Mutational analysis of a nanobody modelled against a DUF1858 protein

The target was a DUF1858 domain-containing protein from an Anaerolineales bacterium.

Target sequence: MMIDSLKLLETCVDDILKSTPLAARFFLNKHTACVGCGFVRFCKLKNVIEAYQFDEKDFLKDLSALEIQNH

Starting nanobody, numbered sequentially along the chain: QVQLQESGGGLVQAGGSLRLSCAASGRTSSINDIGWFRKAPGKEREFVAAIILRSGRTYYADSVKGRFAFSRDNAKNTVYLQMNSLKPEDTAVYYCVANRIIGYTPYGAEYEYYWGQGTQVTVSS

Co-folded model of the target and the binder:
Amino acid sequence: MMIDSLKLLETCVDDILKSTPLAARFFLNKHTACVGCGFVRFCKLKNVIEAYQFDEKDFLKDLSALEIQNH
Amino acid sequence: QVQLQESGGGLVQAGGSLRLSCAASGRTSSINDIGWFRKAPGKEREFVAAIILRSGRTYYADSVKGRFAFSRDNAKNTVYLQMNSLKPEDTAVYYCVANRIIGYTPYGAEYEYYWGQGTQVTVSS
Repeated sequence: MMIDSLKLLETCVDDILKSTPLAARFFLNKHTACVGCGFVRFCKLKNVIEAYQFDEKDFLKDLSALEIQNH
Repeated sequence: QVQLQESGGGLVQAGGSLRLSCAASGRTSSINDIGWFRKAPGKEREFVAAIILRSGRTYYADSVKGRFAFSRDNAKNTVYLQMNSLKPEDTAVYYCVANRIIGYTPYGAEYEYYWGQGTQVTVSS
């Protein structure tokens, strides 16, 4: 997954979760409620990062690595 | 099984404030999250704000961040949306929405949604 960071930040979390089954575990491992959040289809990734006070650069780096770990 | 009643809408001048209320009744112990979204004529329905009841964590759309604030009164099963520094572009019908979990898939939880009837907010320039 080659990442346009601005495009990814504006992507709804629902779309990210639908793109790979690995995404659900990623969000659970970050201790977010995104897997259990019924409004996830409406939340942009940037809003989740802000709500949980994650470091944006580190979060995106970890998220983008999912394809590499998918071996 | 859950009924939602919005109130607090109205007409206000730009720069003004309104507080929306959403009172839940029925089987309210089954509600996971409550949120607000809005629909303006000629625009797509837009997420505004949500609260995860179990954790108290809130989410806001960028267009309202810093101006709108969520709060709740657990004794009355009521959530509020305080809307400050209102702009004409905030004009819309505002809907309260609640959900409950009905199942899980590998991609996440599945939800049943309960919608209020909406309350009109009009911000004049």

All structures and binding outcomes described here were predicted by computation, and none was measured.

The first mutant carried I52N + S55D in CDR2 and Y111H in CDR3. The starting nanobody had no reliable bound model, so the old residues had no assignable contacts. Predicted affinity was far higher, and this mutant became the parent sequence. D55 packed against and hydrogen-bonded to target Y52, while N52 only grazed target A33. H111 lay against the target's C37 and G38 and hydrogen-bonded to the backbone of G36 and G38. Glycines leave the main chain accessible, which plausibly suits a polar ring, although no single mutation could be credited.

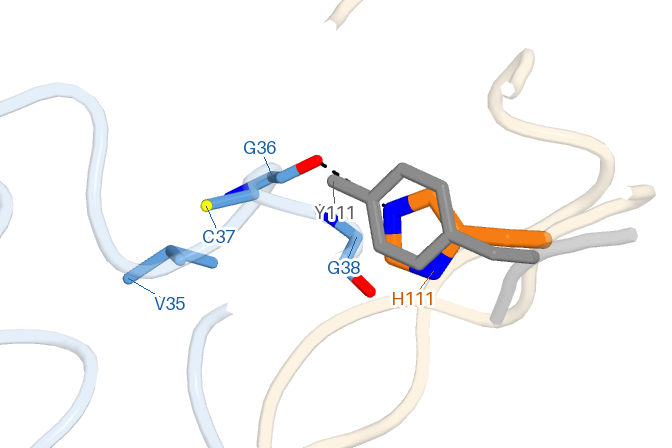
Y111H beside target V35, G36, C37 and G38, with the old side chain gray, the new one orange and the target's residues blue. Only one of the repeated predictions is pictured each time, with dashes for its possible hydrogen bonds; the description keeps to bonds found in a majority of the models.

N99W + G108R + A109R placed bulky side chains in CDR3. N99 had lightly touched target G38 and F39, G108 had brushed target V35, and A109 had shared a main-chain hydrogen bond with that valine. The mutant was predicted to bind far worse, and no dependable complex emerged. The added bulk may have kept the two backbones apart.

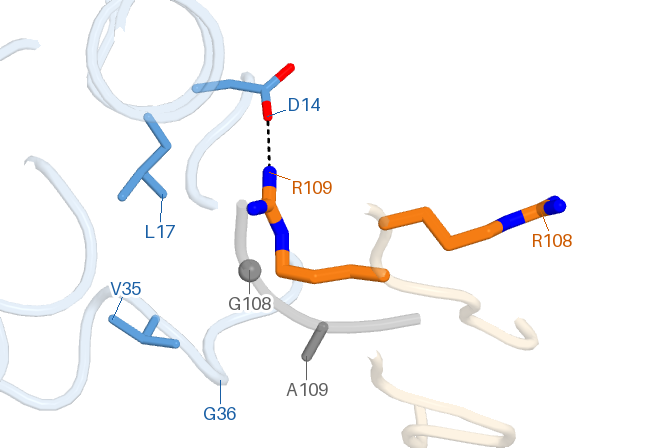
A109R and G108R with target D14, L17, V35 and G36.

In G35L + Y113Q, the CDR1 glycine had scarcely reached target F39, whereas the CDR3 tyrosine had packed on target G38 and F39 and hydrogen-bonded to the G38 backbone. The pair was predicted to strengthen binding and was carried forward. L35 packed on target F39 and F42, and Q113 made no lasting contact. Binder N52 and R57 also gained contact with F39 as binder F37 lost it, and binder D62 no longer lay near the like-charged target E10. Leucine covering the aromatic rings was a plausible source of the gain, though it was not tested alone.

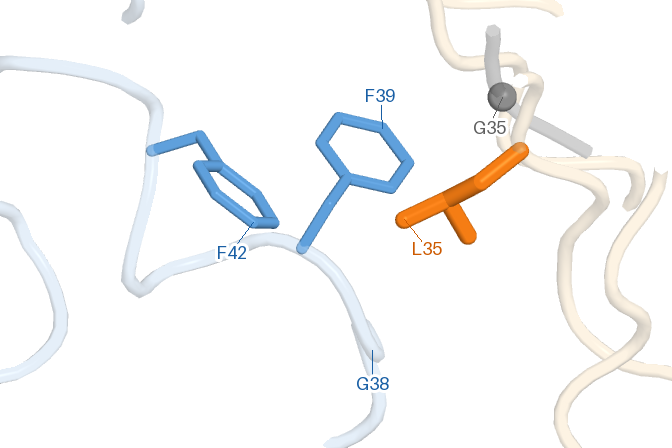
G35L with target G38, F39 and F42.

Y59W + Y104F + G108S came next. Y59, in CDR2, had packed on target F39, F42, C43 and N47 and hydrogen-bonded to the F42 backbone; Y104 and, more faintly, G108 had touched target V35. Predicted binding was greatly reduced, with no credible docked structure. Tryptophan may have been too large for the tyrosine's site, but the other mutations could have contributed.

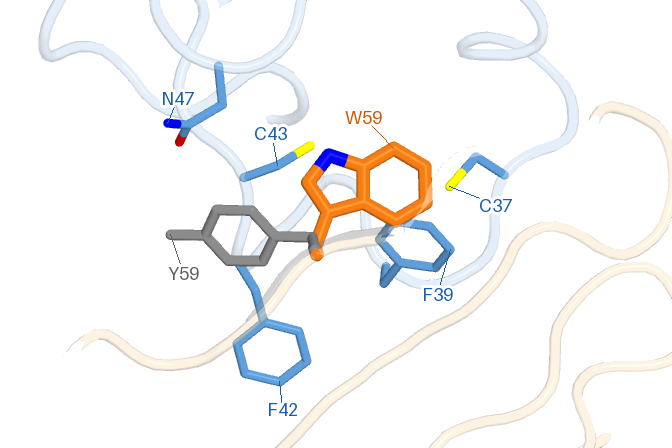
Y59W, laid onto the parent's pose, with target C37, F39, F42, C43 and N47.

N52Y + Y59R + Y104F altered two CDR2 residues that lay against target F39, along with the CDR3 tyrosine on target V35. The combination was predicted to be very harmful, and the nanobody could not be placed with confidence. A new ring at position 52 and a charge at 59 may both have disturbed the largely nonpolar packing around F39.

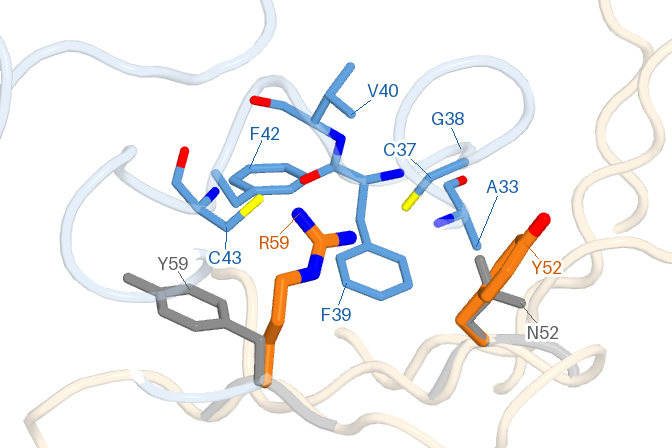
Y59R and N52Y, laid onto the parent's pose, with target A33, C37, G38, F39, V40, F42 and C43.

Y59I + G108R replaced the tyrosine spanning target F39, F42, C43 and N47 and the glycine beside target V35. Predicted binding was essentially unchanged, and the parent sequence was retained. I59 kept the packing on F39, F42 and C43 but lost N47 and the hydrogen bond. R108 formed a salt bridge with target D14 and packed on L17, though close to the positive K18. Gains and losses may have cancelled. Since R108 could be accommodated, N99W or A109R became the likelier cause of the earlier loss.

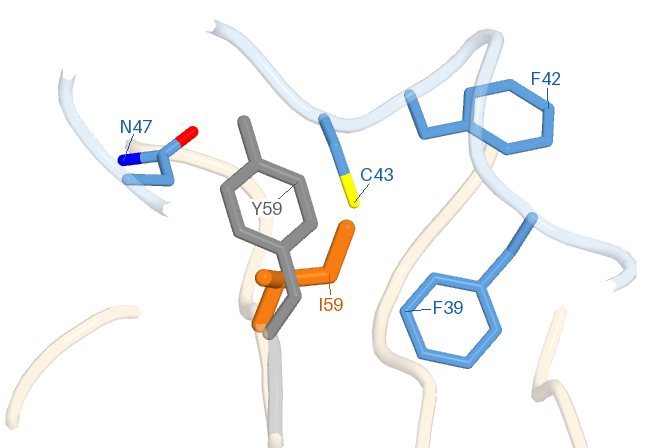
Y59I with target F39, F42, C43 and N47.

In N32L + Y59W, the CDR1 asparagine had hydrogen-bonded to the backbone of target G36, and the tyrosine had covered the patch around target F42. Predicted affinity fell sharply, leaving no trustworthy model of the complex. A leucine side chain cannot make that hydrogen bond, and tryptophan again came under suspicion, but their effects could not be separated.

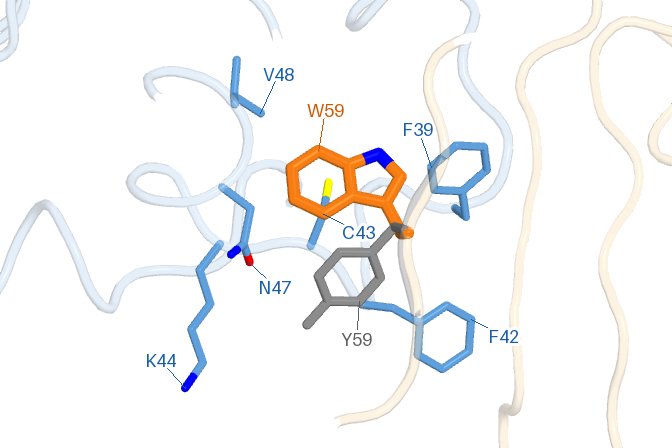
Y59W, laid onto the parent's pose, with target F39, F42, C43, K44, N47 and V48.

N52I + R57Y + N99S restored the original isoleucine at a position touching target F39. R57 had packed on target F39, A51 and Y52, and N99 now rested on target G38 and hydrogen-bonded to its backbone. These mutations were predicted to weaken binding severely. As with the starting nanobody, which also had I52, no binding mode was well defined. This hinted that asparagine mattered there, although the shorter S99 may also have fallen short of G38.

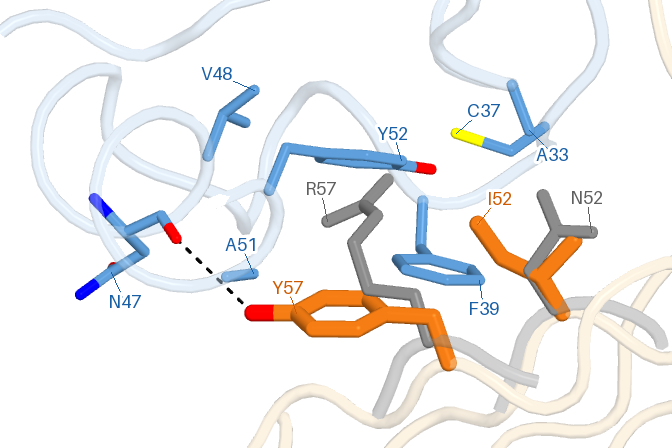
R57Y and N52I with target A33, C37, F39, N47, V48, A51 and Y52.

R57M + Y107L removed the arginine lying across target F39, A51 and Y52 and the CDR3 tyrosine packed on target L17, K18, T20 and P21. The mutant was predicted to bind much worse. M57 kept A51 and Y52 but lost F39, and L107 reached only P21. Binder Y59 also lost its hold on target F42, and binder D33 its packing on target G38. New contacts, including a salt bridge from binder K65 to target E50, apparently did not compensate for the lost packing.

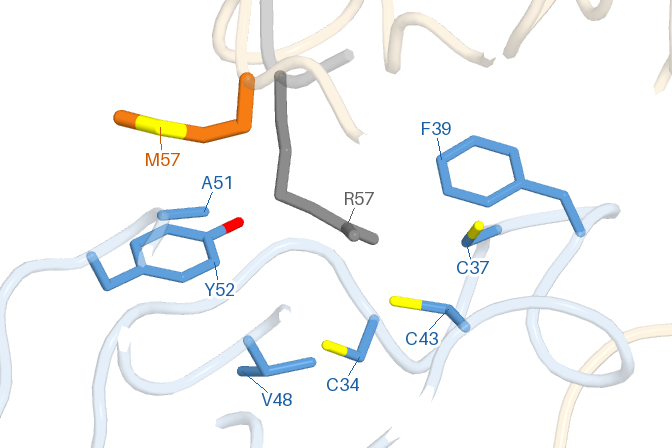
R57M with target C34, C37, F39, C43, V48, A51 and Y52.

Y59N + N99S shortened two residues that had hydrogen-bonded to the target backbone, at F42 and G38 respectively. Predicted affinity was much lower. N59 preserved its hydrogen bond but packed only on F39 and C43, while S99 lost its bond and hardly met G38. Binder L35 also slipped off F42, and binder D33 no longer packed on G38. Set beside the isoleucine mutant, this suggested that nonpolar coverage of F42 might matter more than the hydrogen bond at position 59, though N99S could equally explain the loss.

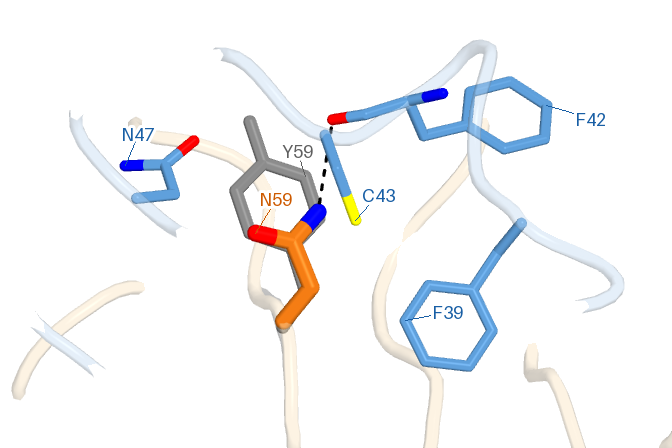
Y59N with target F39, F42, C43 and N47.

R54V + R100V exchanged two arginines, in CDR2 and CDR3, neither of which had touched the target consistently. The change was predicted to be helpful, and the mutant became the parent sequence. V54 packed on target A33, as binder D55 now did too, while V100 remained out of steady contact. A compact nonpolar side chain probably suited the alanine's methyl group. The contacts did not explain any contribution from R100V.

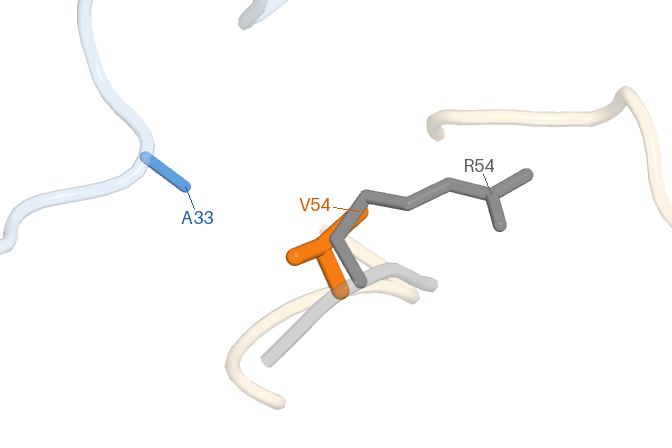
R54V with target A33.

Y104E + H111Y replaced the ring packed on target V35 and the histidine that lay on target G38 and hydrogen-bonded to the G36 backbone. Predicted binding was drastically reduced, and the complex was no longer reliably modelled. Glutamate would put a charge against a nonpolar valine, while tyrosine, the starting residue at 111, may have been too long to reproduce the histidine's bond.

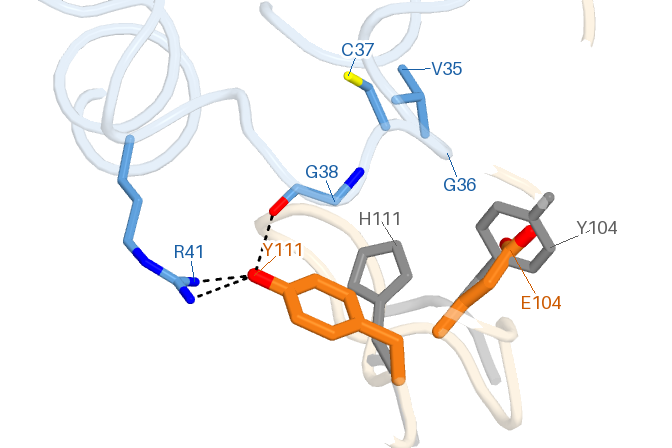
H111Y and Y104E with target V35, G36, C37, G38 and R41.

In D55G + R57W, the aspartate had packed on target A33 and Y52 and hydrogen-bonded to the latter, and the arginine had lain on target F39 and A51. The pair was predicted to weaken binding greatly, with no convincing bound arrangement. Glycine removed the hydrogen-bonding side chain and may have loosened CDR2, while a rigid indole may have fitted less well than the flexible arginine.

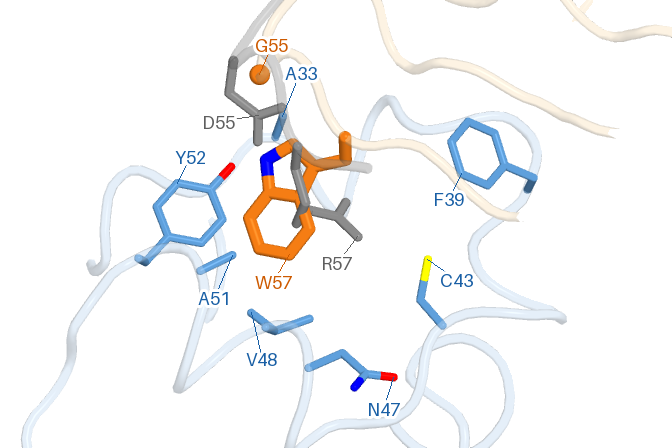
R57W and D55G with target A33, F39, C43, N47, V48, A51 and Y52.

D33N + Y59F made two conservative changes. Binder D33 had packed on target G38 and F39 and hydrogen-bonded to the G38 backbone, and Y59 had bonded to the backbone of target F42. The mutant was predicted to bind far worse and yielded no secure model. Phenylalanine lacks the hydroxyl, but isoleucine had been tolerated without one, at least alongside R108. Suspicion therefore fell partly on D33N, since an amide accepts hydrogen bonds less strongly than a carboxylate.

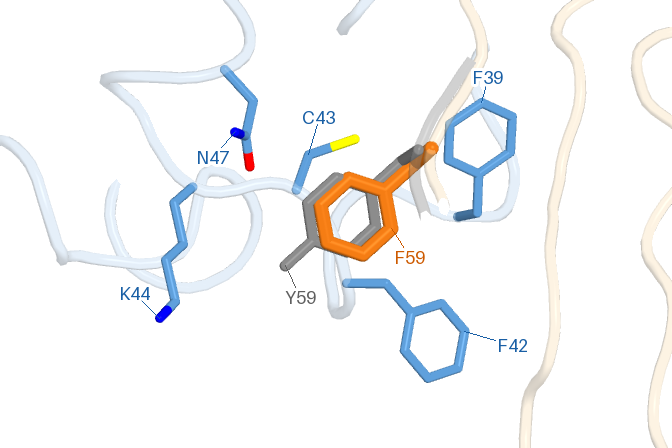
Y59F with target F39, F42, C43, K44 and N47.

R57Y + P106A altered the arginine on target F39 and A51 and a CDR3 proline that skimmed target P21 and A24. Predicted affinity was lower. Y57 kept both contacts and added target C43 and Y52, and A106 sat much as the proline had. However, binder V54 and D55 lost their packing on target A33, and binder D33 its packing on target G38. The ring may have gained its contacts by displacing its neighbours, or CDR3 may have lost useful rigidity.

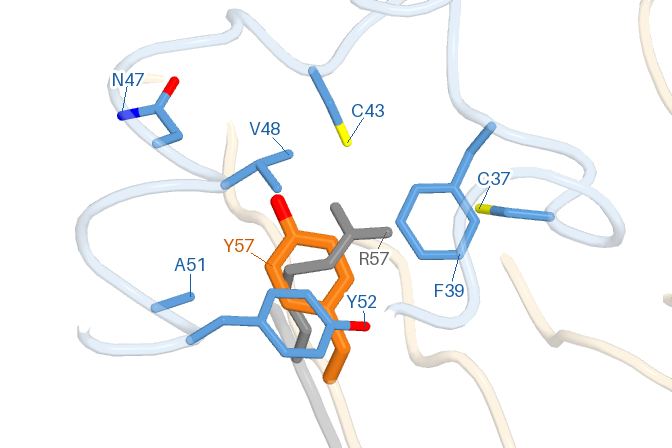
R57Y with target C37, F39, C43, N47, V48, A51 and Y52.

N52T + A109Y + H111Y changed the asparagine on target F39 and two residues hydrogen-bonded to the target backbone, A109 at V35 and H111 at G36. The set was predicted to be highly harmful, and no well-supported complex was found. Two tyrosines may have crowded the close approach to the target's main chain, although N52T could also have been responsible.

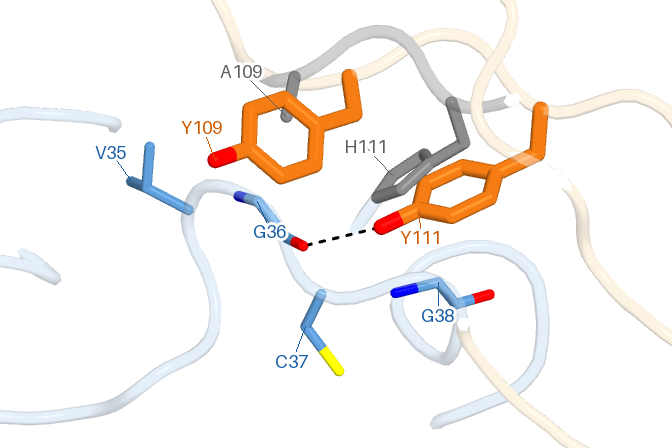
H111Y and A109Y with target V35, G36, C37 and G38.

The best design overall thus carried G35L + I52N + R54V + S55D + R100V + Y111H + Y113Q. It was predicted to bind far better than the starting nanobody, with a confidently modelled interface.

Final sequence: QVQLQESGGGLVQAGGSLRLSCAASGRTSSINDILWFRKAPGKEREFVAAINLVDGRTYYADSVKGRFAFSRDNAKNTVYLQMNSLKPEDTAVYYCVANVIIGYTPYGAEHEQYWGQGTQVTVSS

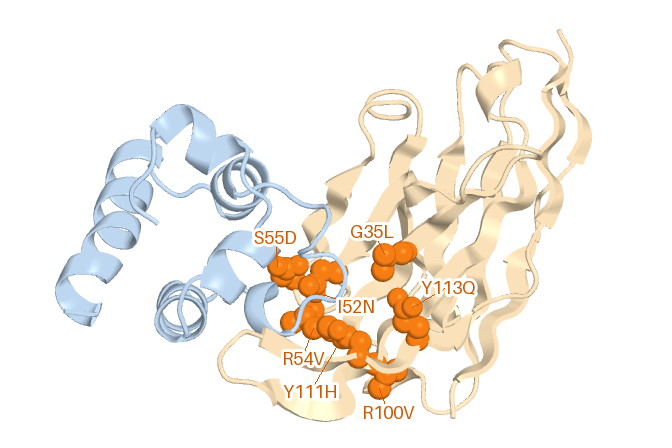
The whole final complex, with the target pale blue, the binder pale orange and the side chains that differ from the start as orange spheres.

Taken together, the predictions favored a binder that met the target's V35 to G38 stretch with backbone hydrogen bonds and covered the adjacent F39 and F42 with nonpolar surface. The bonds came from compact polar side chains, binder N32, D33, N99 and H111, and from the main chain of the small A109. The cover came from binder L35, A50, N52, R57 and Y59 and the framework residues F37 and F47, with isoleucine a possible alternative at 59 when paired with R108. At the margins, the models favored a small hydrophobe at 54 against target A33, aspartate at 55 for target Y52, and tyrosines at 104 and 107 against target V35 and the L17 to P21 segment.

The predictions argued against bulky residues at binder positions 99, 109 and 111, against replacing N52 or R57, and against removing side chains bonded to the target's glycine backbone. Because every mutant combined several mutations, these preferences remain inferences about the individual positions.